The target is the sulfur carrier subunit of molybdopterin synthase from a laurasiatherian mammal, a small protein that supplies sulfur for making the molybdenum cofactor.

Target sequence: MVPRCQVEVLYFAKSAEITGIRSETISVPQEIKALQLWNEIETRHPRLADVRNQVIFAVRQEYVELGDQLLLLQSGDEIAIIPPISGG

The binder is an antibody Fv with a heavy chain (HC) and a light chain (LC), each numbered sequentially.

Starting design: VH: QVQLVQSGAEVKETGESLNISCKVSGNSSTNYWISWVRQMPGNGLEWMGRIFLGDSDTNYRPSFQGHVTISADKSTSTAYLQWRSLKASDTAMYYCARGEGGDSSGYYDLGTLVIWGQGTMVTVSS VL: EIVMTQSPLTLPVTPGAPASISCRSSQSFKSKILLDFLDWYLQKPGQSPQLLIYLAKIRFSGVPDRFSGSGSGTDFTLKISRVEAEDVGVYYCMQTYEYSDFGQGTRLEIK

In silico complex, binder last:
């Protein structure tokens, strides 16, 4: 059983419009793949599927694409959801 | 395709008032910030301030506060840059630029200037 | 106000050669989530500025992959792996953390 921690998810640009909130605290496994973390967030906000393939995480000074990269999280960590910027 | 279309070039004298415009076309949303950027002849770019079209919330660079007025008409998706009394030092090219969407708090705004208008040349003789 | 300092101010480059432009800020503007709110813009002769790079490292849609951004904190770099004639113009960095501040610009020239 992987321990869980409390992280703050910050929604930028289109993701804030989709969720209707600026941020929220969620409980997630401390050891989790980036795509699995996205799936937990998408479960809370199903319309985020609209930007799934375009989103970048920013976690502790690093940009992380959604995929098999393993994240080692701690309580109090902040996860920025950055969808791509559209020119028109 | 979203475009920012600015009003035409202006030739003015010191002490005159001026209002130049920036119309957003090709998108009905007003959930965007519009910034004004000045470029004096032979010089670089200077960010002046911005306005949220949806509610007219404004932010000014402190050095421009009180010298210009930024306003908007959301029914026409148009932002304005206004002077009550022009100075010769106001001679410049003025660009408007649109950022990403969000709310007027600016918290979710990256501040990035994605779409730019064509510029309005303002010439002020003394 | 955050002062953004670019170097060099003028950059003559042989076609096909790499180019590197530096941008330094007077203070760090990395957010609590550690994003670098730093953009790069190009103003080609007679044109409006156009976005190249945002968040220090992310290339805007349609920008050729010969352009890349790097750096963090107070020191940032724009690189062009192979300069082409169409790259001529003035390059500006801009911080977007507190208001917005442009660097003074770097004029790229073909020699």
């Amino acid at each position: 059983m992987v321990p869980r921690c409390q992280v703050e998810v910050l929604y930028f640009a289109k993701s804030a419009e989709i969720t209707g909130i600026r941020s929220e605290t969620i409980s997630v496994p401390q050891e989790i793949k980036a795509l699995q973390l996205w799936n937990e967030i998408e479960t809370r906000h199903p319309r985020l599927a609209d930007v799934r393939n375009q989103v970048i995480f920013a976690v502790r000074q690093e940009y992380v694409e959604l995929g098999d990269q393993l994240l080692l999280l701690q309580s109090g960590d902040e996860i920025a959801i950055i969808p791509p910027i559209s020119g028109g | 395709q979203v475009q920012l279309v600015q009003s035409g070039a202006e030739v003015k004298e010191t002490g005159e008032s001026l209002n130049i415009s920036c119309k957003v076309s090709g998108n009905s949303s007003t959930n965007y910030w519009i910034s004004w950027v000045r470029q004096m002849p032979g010089n670089g770019l200077e960010w002046m301030g911005r306005i949220f079209l949806g509610d007219s919330d404004t932010n000014y660079r402190p050095s421009f506060q009180g010298h210009v007025t930024i306003s908007a008409d959301k029914s026409t998706s148009t932002a304005y840059l206004q002077w009550r009394s022009l100075k010769a030092s106001d001679t410049a090219m003025y660009y408007c630029a649109r950022g990403e969407g969000g709310d007027s708090s600016g918290y979710y705004d990256l501040g990035t200037l994605v779409i730019w208008g064509q510029g309005t040349m303002v010439t002020v003789s003394s | 106000e955050i002062v953004m300092t670019q170097s060099p101010l003028t950059l003559p480059v042989t076609p096909g050669a790499p180019a590197s432009i530096s941008c330094r800020s007077s203070q760090s503007f990395k957010s609590k989530i550690l994003l670098d709110f730093l953009d790069w813009y190009l103003q080609k002769p007679g044109q409006s500025p156009q976005l190249l790079i945002y968040l220090a490292k992310i290339r805007f849609s349609g920008v050729p992959d010969r352009f890349s951004g790097s750096g963090s904190g107070t020191d940032f770099t724009l690189k062009i792996s192979r300069v082409e004639a169409e790259d001529v113009g003035v390059y500006y960095c801009m911080q977007t953390y507190e208001y917005s501040d442009f660097g003074q610009g770097t004029r790229l020239e073909i020699k």

The site spans strand residues L10, F12, I56 and I82, nearby R22 and Y63, and the tail around I85. Residues without an HC or LC label belong to the target. All structures and outcomes here are inferred by computational prediction, and none is measured. Each variant is built on the baseline, the best design so far, and its substitutions are kept only if it becomes the new baseline.

The first variant changes LC L to W at position 55 and A to K at 56. The leucine contacts I82 and hydrogen-bonds to Y63 through its backbone; the alanine has no stable contact. The model says the pair weakens the interface. No reliable pose emerges, so either substitution could be responsible.

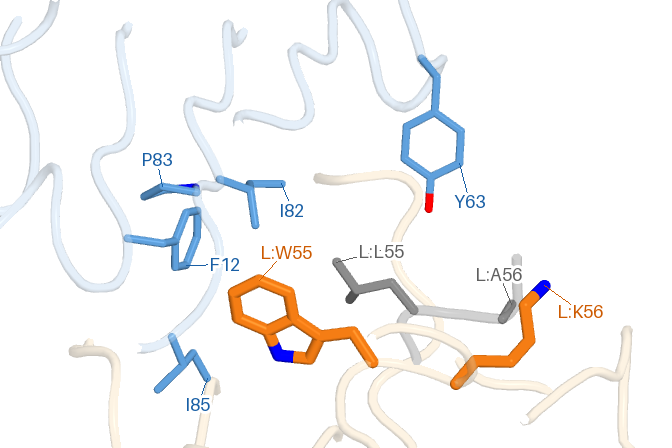
LC L to W at 55 and A to K at 56 near Y63 and I82, with old side chains gray, new ones orange and target residues blue. These views use one predicted model apiece and draw its polar contacts as dashes; the text counts only contacts that most of the models share.

Next come HC Y to L at position 107, HC L to W at 110 and LC K to R at 32. HC L110 rests on F12 and I85, while HC Y107 grazes R22 and LC K32 grazes E78. Introduce these and predicted binding declines. The model cannot place the antibody confidently, leaving the cause open.

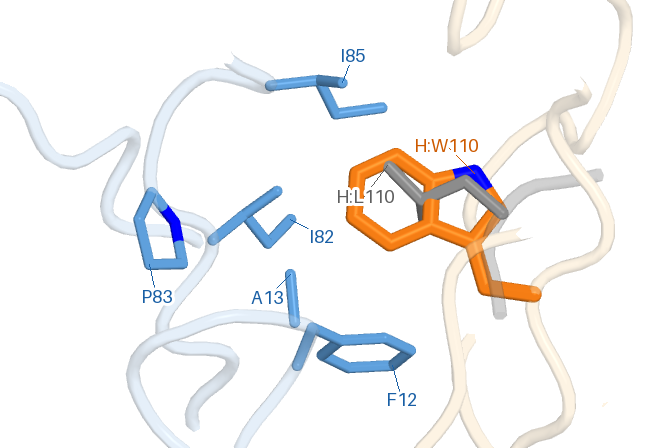
HC L to W at 110 near F12 and I85.

HC Y to W at position 108 is paired with HC L to F at 113. The tyrosine lies against F12 and R22; the leucine makes no lasting contact. Together they probably impair binding, by the model's estimate. Both add bulk to CDR-H3, but the pose is too uncertain to show whether that matters.

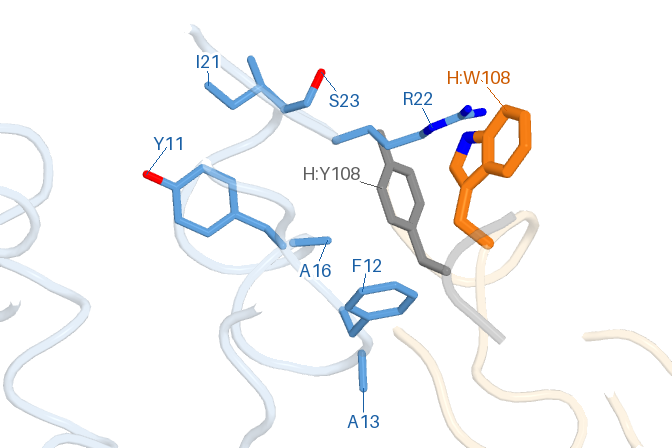
HC Y to W at 108 near F12 and R22.

LC S to Y at position 31 replaces a residue without a regular contact, and LC F to Y at 60 alters a ring resting on I85. It would seem that predicted affinity ends up higher, making this the baseline. LC Y31 reaches L10, while LC Y60 keeps I85 and hydrogen-bonds to the G87 backbone. LC K32 gains a salt bridge with E8, though LC I33 leaves F12. Added packing and polar contacts may both contribute.

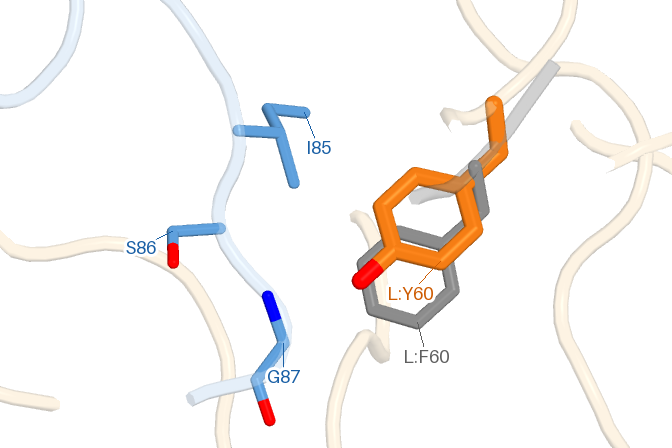
LC F to Y at 60 beside I85, S86 and G87.

The next variant makes HC Y to F at position 108, LC Y to F at 31 and LC Y to A at 54. These tyrosines touch F12 and R22, L10, and I85, respectively. All told, it is predicted to bind more weakly. No dependable pose forms, so lost hydroxyls cannot be separated from the lost ring against I85.

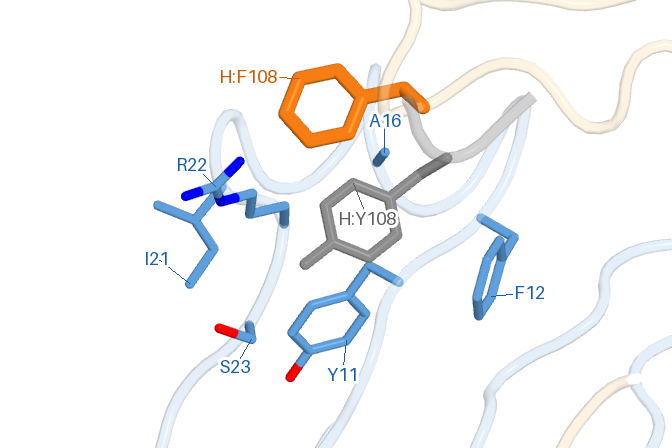
HC Y to F at 108 near F12 and R22.

LC I to Y at position 33 comes with LC I to T at 58. The former isoleucine brushes Q61 and E78; the latter sits against I56 and Y63. The model says the interface weakens greatly. The pose is unresolved, but a small polar threonine plausibly covers that hydrophobic patch poorly.

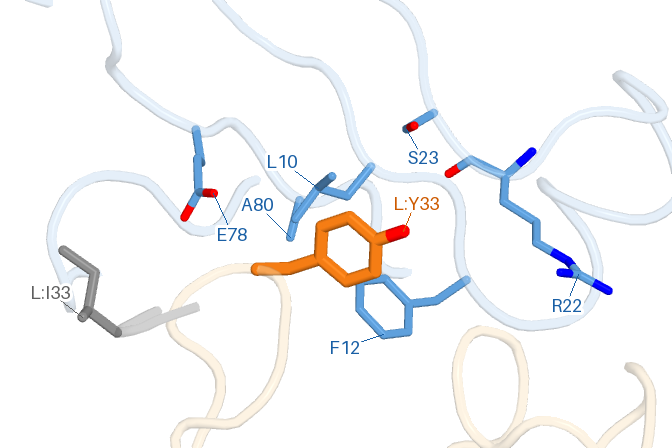
LC I to Y at 33, overlaid on the earlier design's pose, near L10, F12 and E78.

Now take LC L to Y at position 55 and I to W at 58, where the old residues cover I82, I56 and Y63. Introduce both and expected binding declines. Large rings might crowd each other here, though no trustworthy pose is available to check.

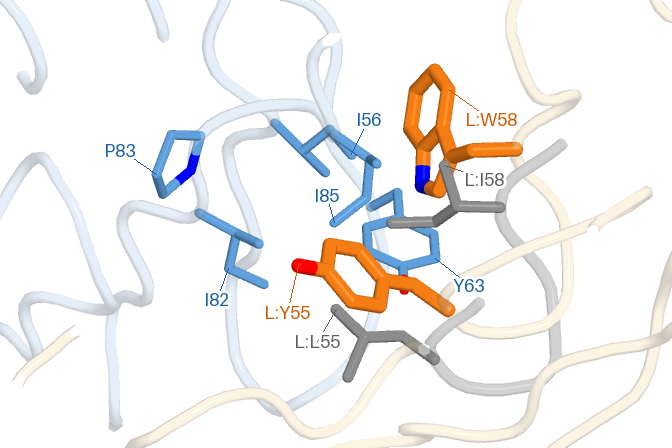
LC L to Y at 55 and I to W at 58 near I56, Y63 and I82.

HC Y to W at position 108, against F12 and R22, returns with LC Y to F at 60, which removes the hydroxyl near G87. This probably makes no difference to modelled binding, and the baseline stays. HC W108 keeps its neighbors and adds a backbone hydrogen bond with A13. LC F60 holds I85 but loses G87, and LC L34 and L35 gain packing on A80. Gains and losses may cancel.

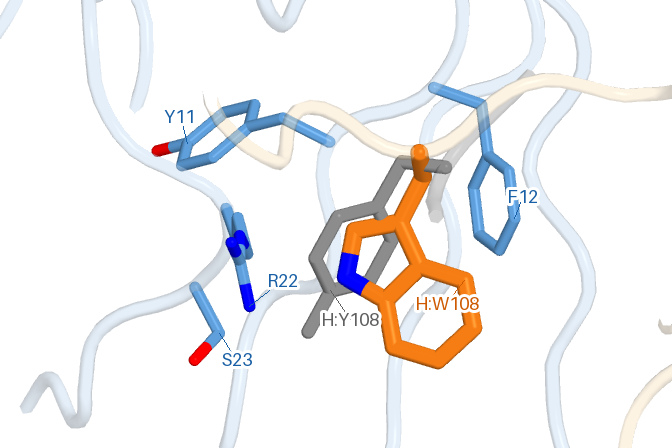
HC Y to W at 108 beside F12 and R22.

Another variant combines HC S to N at position 105, LC L to M at 55 and LC I to S at 58. The serine hydrogen-bonds to R22, and the LC pair covers I82, I56 and Y63. It would seem that predicted affinity falls far lower. No pose is convincing, but a small polar residue at LC 58 is again a suspect.

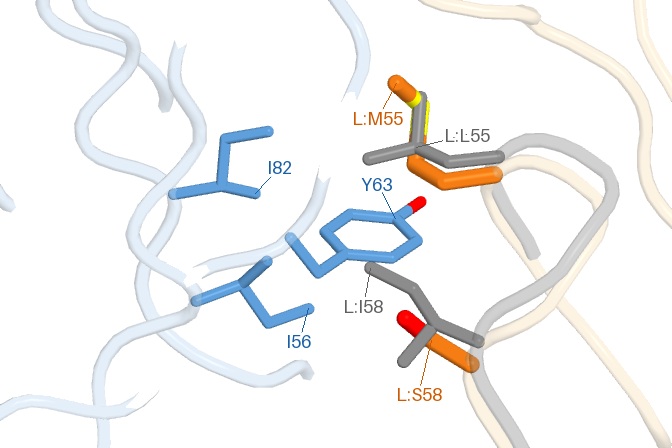
LC L to M at 55 and I to S at 58 near I56, Y63 and I82.

HC Y to W at position 108 now accompanies LC Y to S at 31 and LC T to Q at 96. The HC tyrosine meets F12 and R22, the LC tyrosine meets L10, and the threonine has no persistent contact. All told, this variant is predicted to bind much more weakly. Its pose is uncertain. Since HC W108 was tolerated once, losing the ring on L10 is a reasonable suspicion.

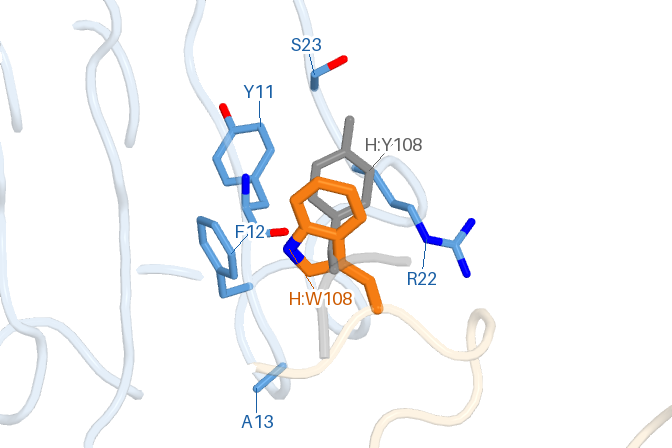
HC Y to W at 108 near F12, A13 and R22.

HC L to Y at position 110 changes the residue on F12 and I85, while LC D to L at 36 replaces one with no stable contact. The model says the interface strengthens greatly, and this becomes the baseline. The pose shifts: HC Y110 lies against A13, I82 and I85 and hydrogen-bonds to the backbone of P83 and I85, while LC L36 meets Q61 and Y63. LC Y31 extends to E8 and E78, though LC K32 loses its salt bridge. Both the larger ring and the swap of charge for hydrophobic surface could help.

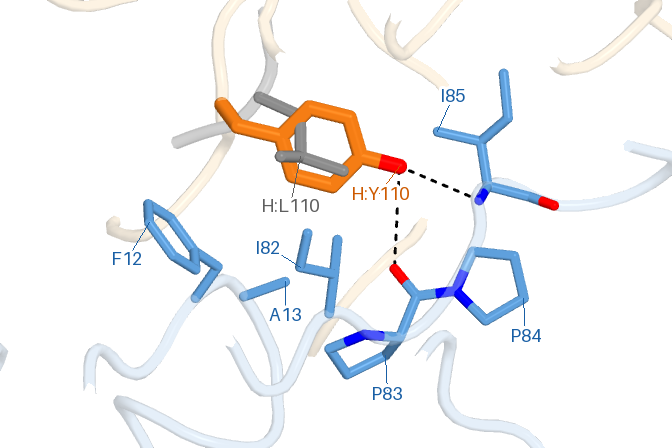
HC L to Y at 110 among A13, I82, P83 and I85.

Next are HC S to L at position 104 and LC Y to G at 31. The serine hydrogen-bonds to E17, and the tyrosine spans E8, L10 and E78. Introduce these and predicted binding declines sharply. HC L104 loses E17, LC G31 only skims E78, and LC I33 slips off E78 and I79. Giving up a polar anchor and a broad ring together likely explains the drop.

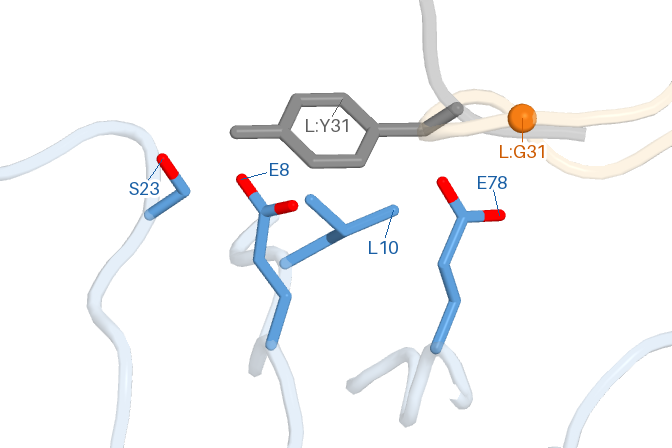
LC Y to G at 31 near E8, L10 and E78.

LC Y to E at position 54 and L to F at 55 alter residues resting on I85 and I82, respectively. The pair probably impairs binding severely, according to the model. LC F55 keeps I82 and the backbone bond to Y63 and adds I56, but LC E54 loses I85. A carboxylate seems a poor replacement for a ring beside isoleucine.

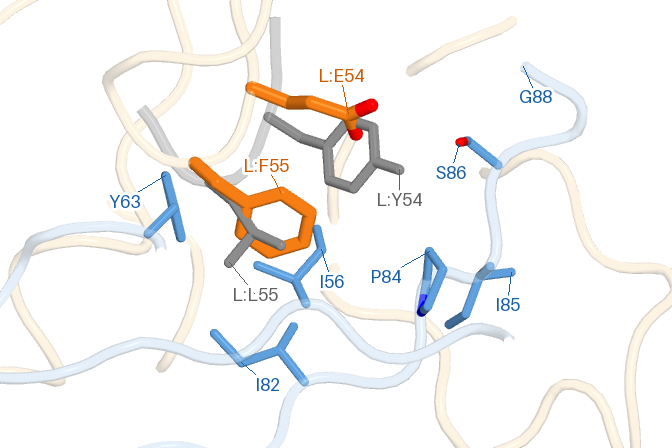
LC Y to E at 54 and L to F at 55 near I56, I82 and I85.

HC Y to W at position 110 replaces the ring bonded to the P83 and I85 backbone, alongside LC S to D at 61, which has no regular contact. It would seem that predicted affinity stays about where it was, as does the baseline. HC W110 keeps I82 and I85 without those bonds, and LC D61 remains unengaged. Aromatic packing may therefore matter more than the hydroxyl.

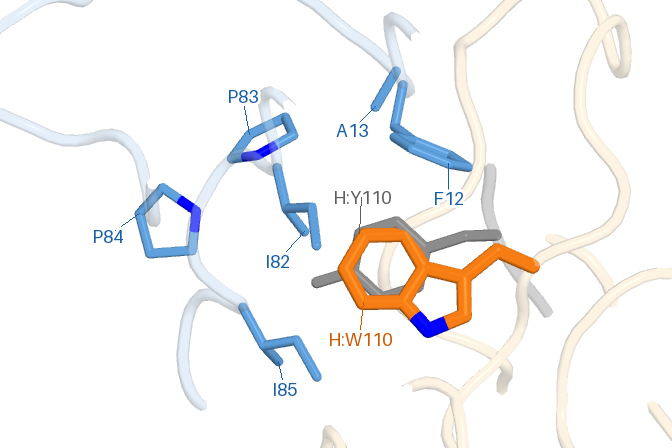
HC Y to W at 110 beside I82, P83 and I85.

LC Y to R at position 54 is then tried with L to F at 55, again changing the residues on I85 and I82. All told, the variant is expected to bind more weakly. The pose moves, LC F55 again adds I56, and LC R54 loses I85. Both charges fare poorly, which points to the missing tyrosine, although the shared phenylalanine cannot be cleared.

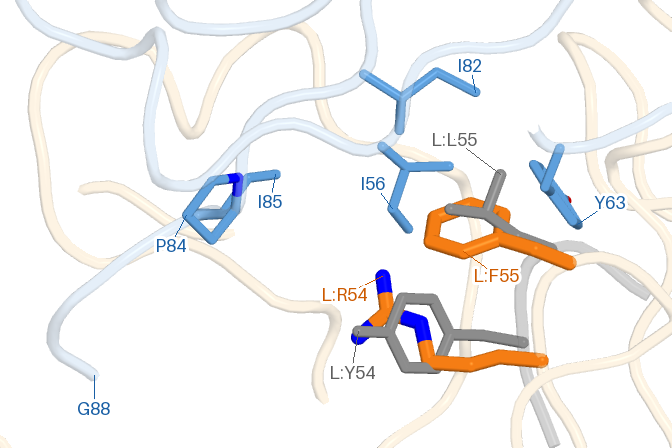
LC Y to R at 54 and L to F at 55 near I56, I82 and I85.

The following variant makes LC L to W at position 55, I to F at 58 and T to E at 96. The leucine touches I82 and Y63, the isoleucine touches I56, and the threonine has no lasting contact. The model says the interface strengthens, giving a new baseline. LC W55 spans I56, I82, P84 and I85 and keeps its backbone bond, LC F58 covers I56 and Y63, and LC E96 stays unengaged. Broader hydrophobic coverage may outweigh a lost salt bridge between LC K57 and E62. LC W55 also appeared in the weaker first variant, so its value likely depends on its surroundings.

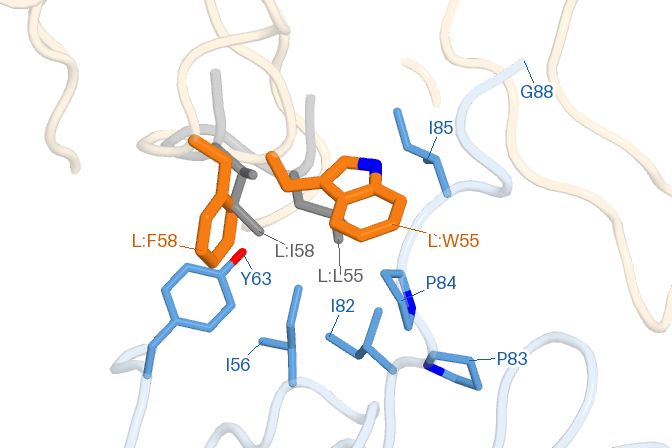
LC L to W at 55 and I to F at 58 near I56, Y63, I82 and I85.

HC G to P at position 106, a residue without a stable contact, is paired with LC L to V at 36, which rests on Q61 and Y63. Introduce both and predicted binding declines steeply. No credible pose remains; proline may distort CDR-H3, or valine may be too short to reach.

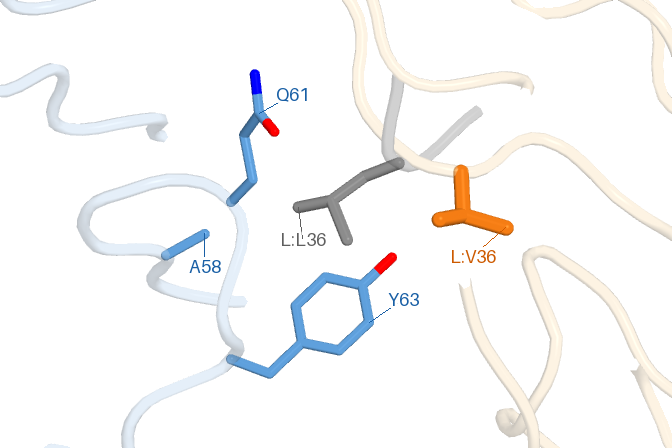
LC L to V at 36 near A58, Q61 and Y63.

The best design is thus the baseline carrying HC Y110 with LC Y31, L36, W55, F58, Y60 and E96. It is predicted to bind far better than the start, with a confidently modelled interface.

Final design: VH: QVQLVQSGAEVKETGESLNISCKVSGNSSTNYWISWVRQMPGNGLEWMGRIFLGDSDTNYRPSFQGHVTISADKSTSTAYLQWRSLKASDTAMYYCARGEGGDSSGYYDYGTLVIWGQGTMVTVSS VL: EIVMTQSPLTLPVTPGAPASISCRSSQSFKYKILLLFLDWYLQKPGQSPQLLIYWAKFRYSGVPDRFSGSGSGTDFTLKISRVEAEDVGVYYCMQEYEYSDFGQGTRLEIK

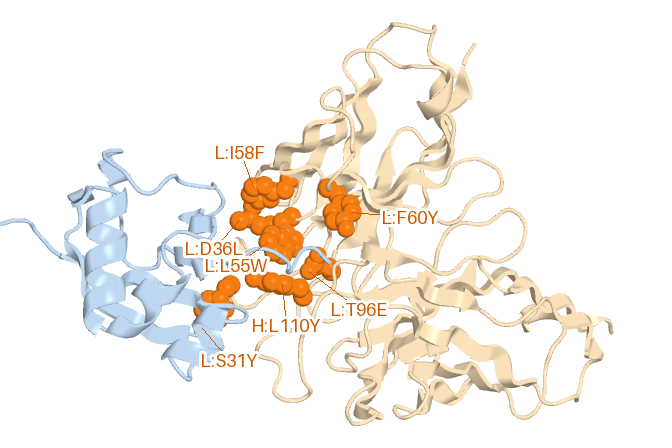
The whole final complex, with the target pale blue, the binder pale orange and side chains that differ from the start as orange spheres.

For this target, the predictions favor broad hydrophobic coverage with hydrogen bonds at its edges. They favor tyrosine or tryptophan at HC 110 against I82, tyrosine at LC 31 over L10, and leucine at LC 36 against Q61 and Y63. Tryptophan at LC 55 with phenylalanine at LC 58 covers the patch from I56 and Y63 to I85, while LC Y54 and an aromatic ring at LC 60 flank I85. In the final model, LC I33 on A58 and A80 and HC Y107 on A16 and E17 extend the interface.

The predictions disfavor charged or tiny residues at LC 54, small polar ones at LC 58, shrinking LC 31, and pairing proline at HC 106 with a shorter LC 36. Every substitution was tested in combination, so these preferences are inferences and may depend on the neighboring residues.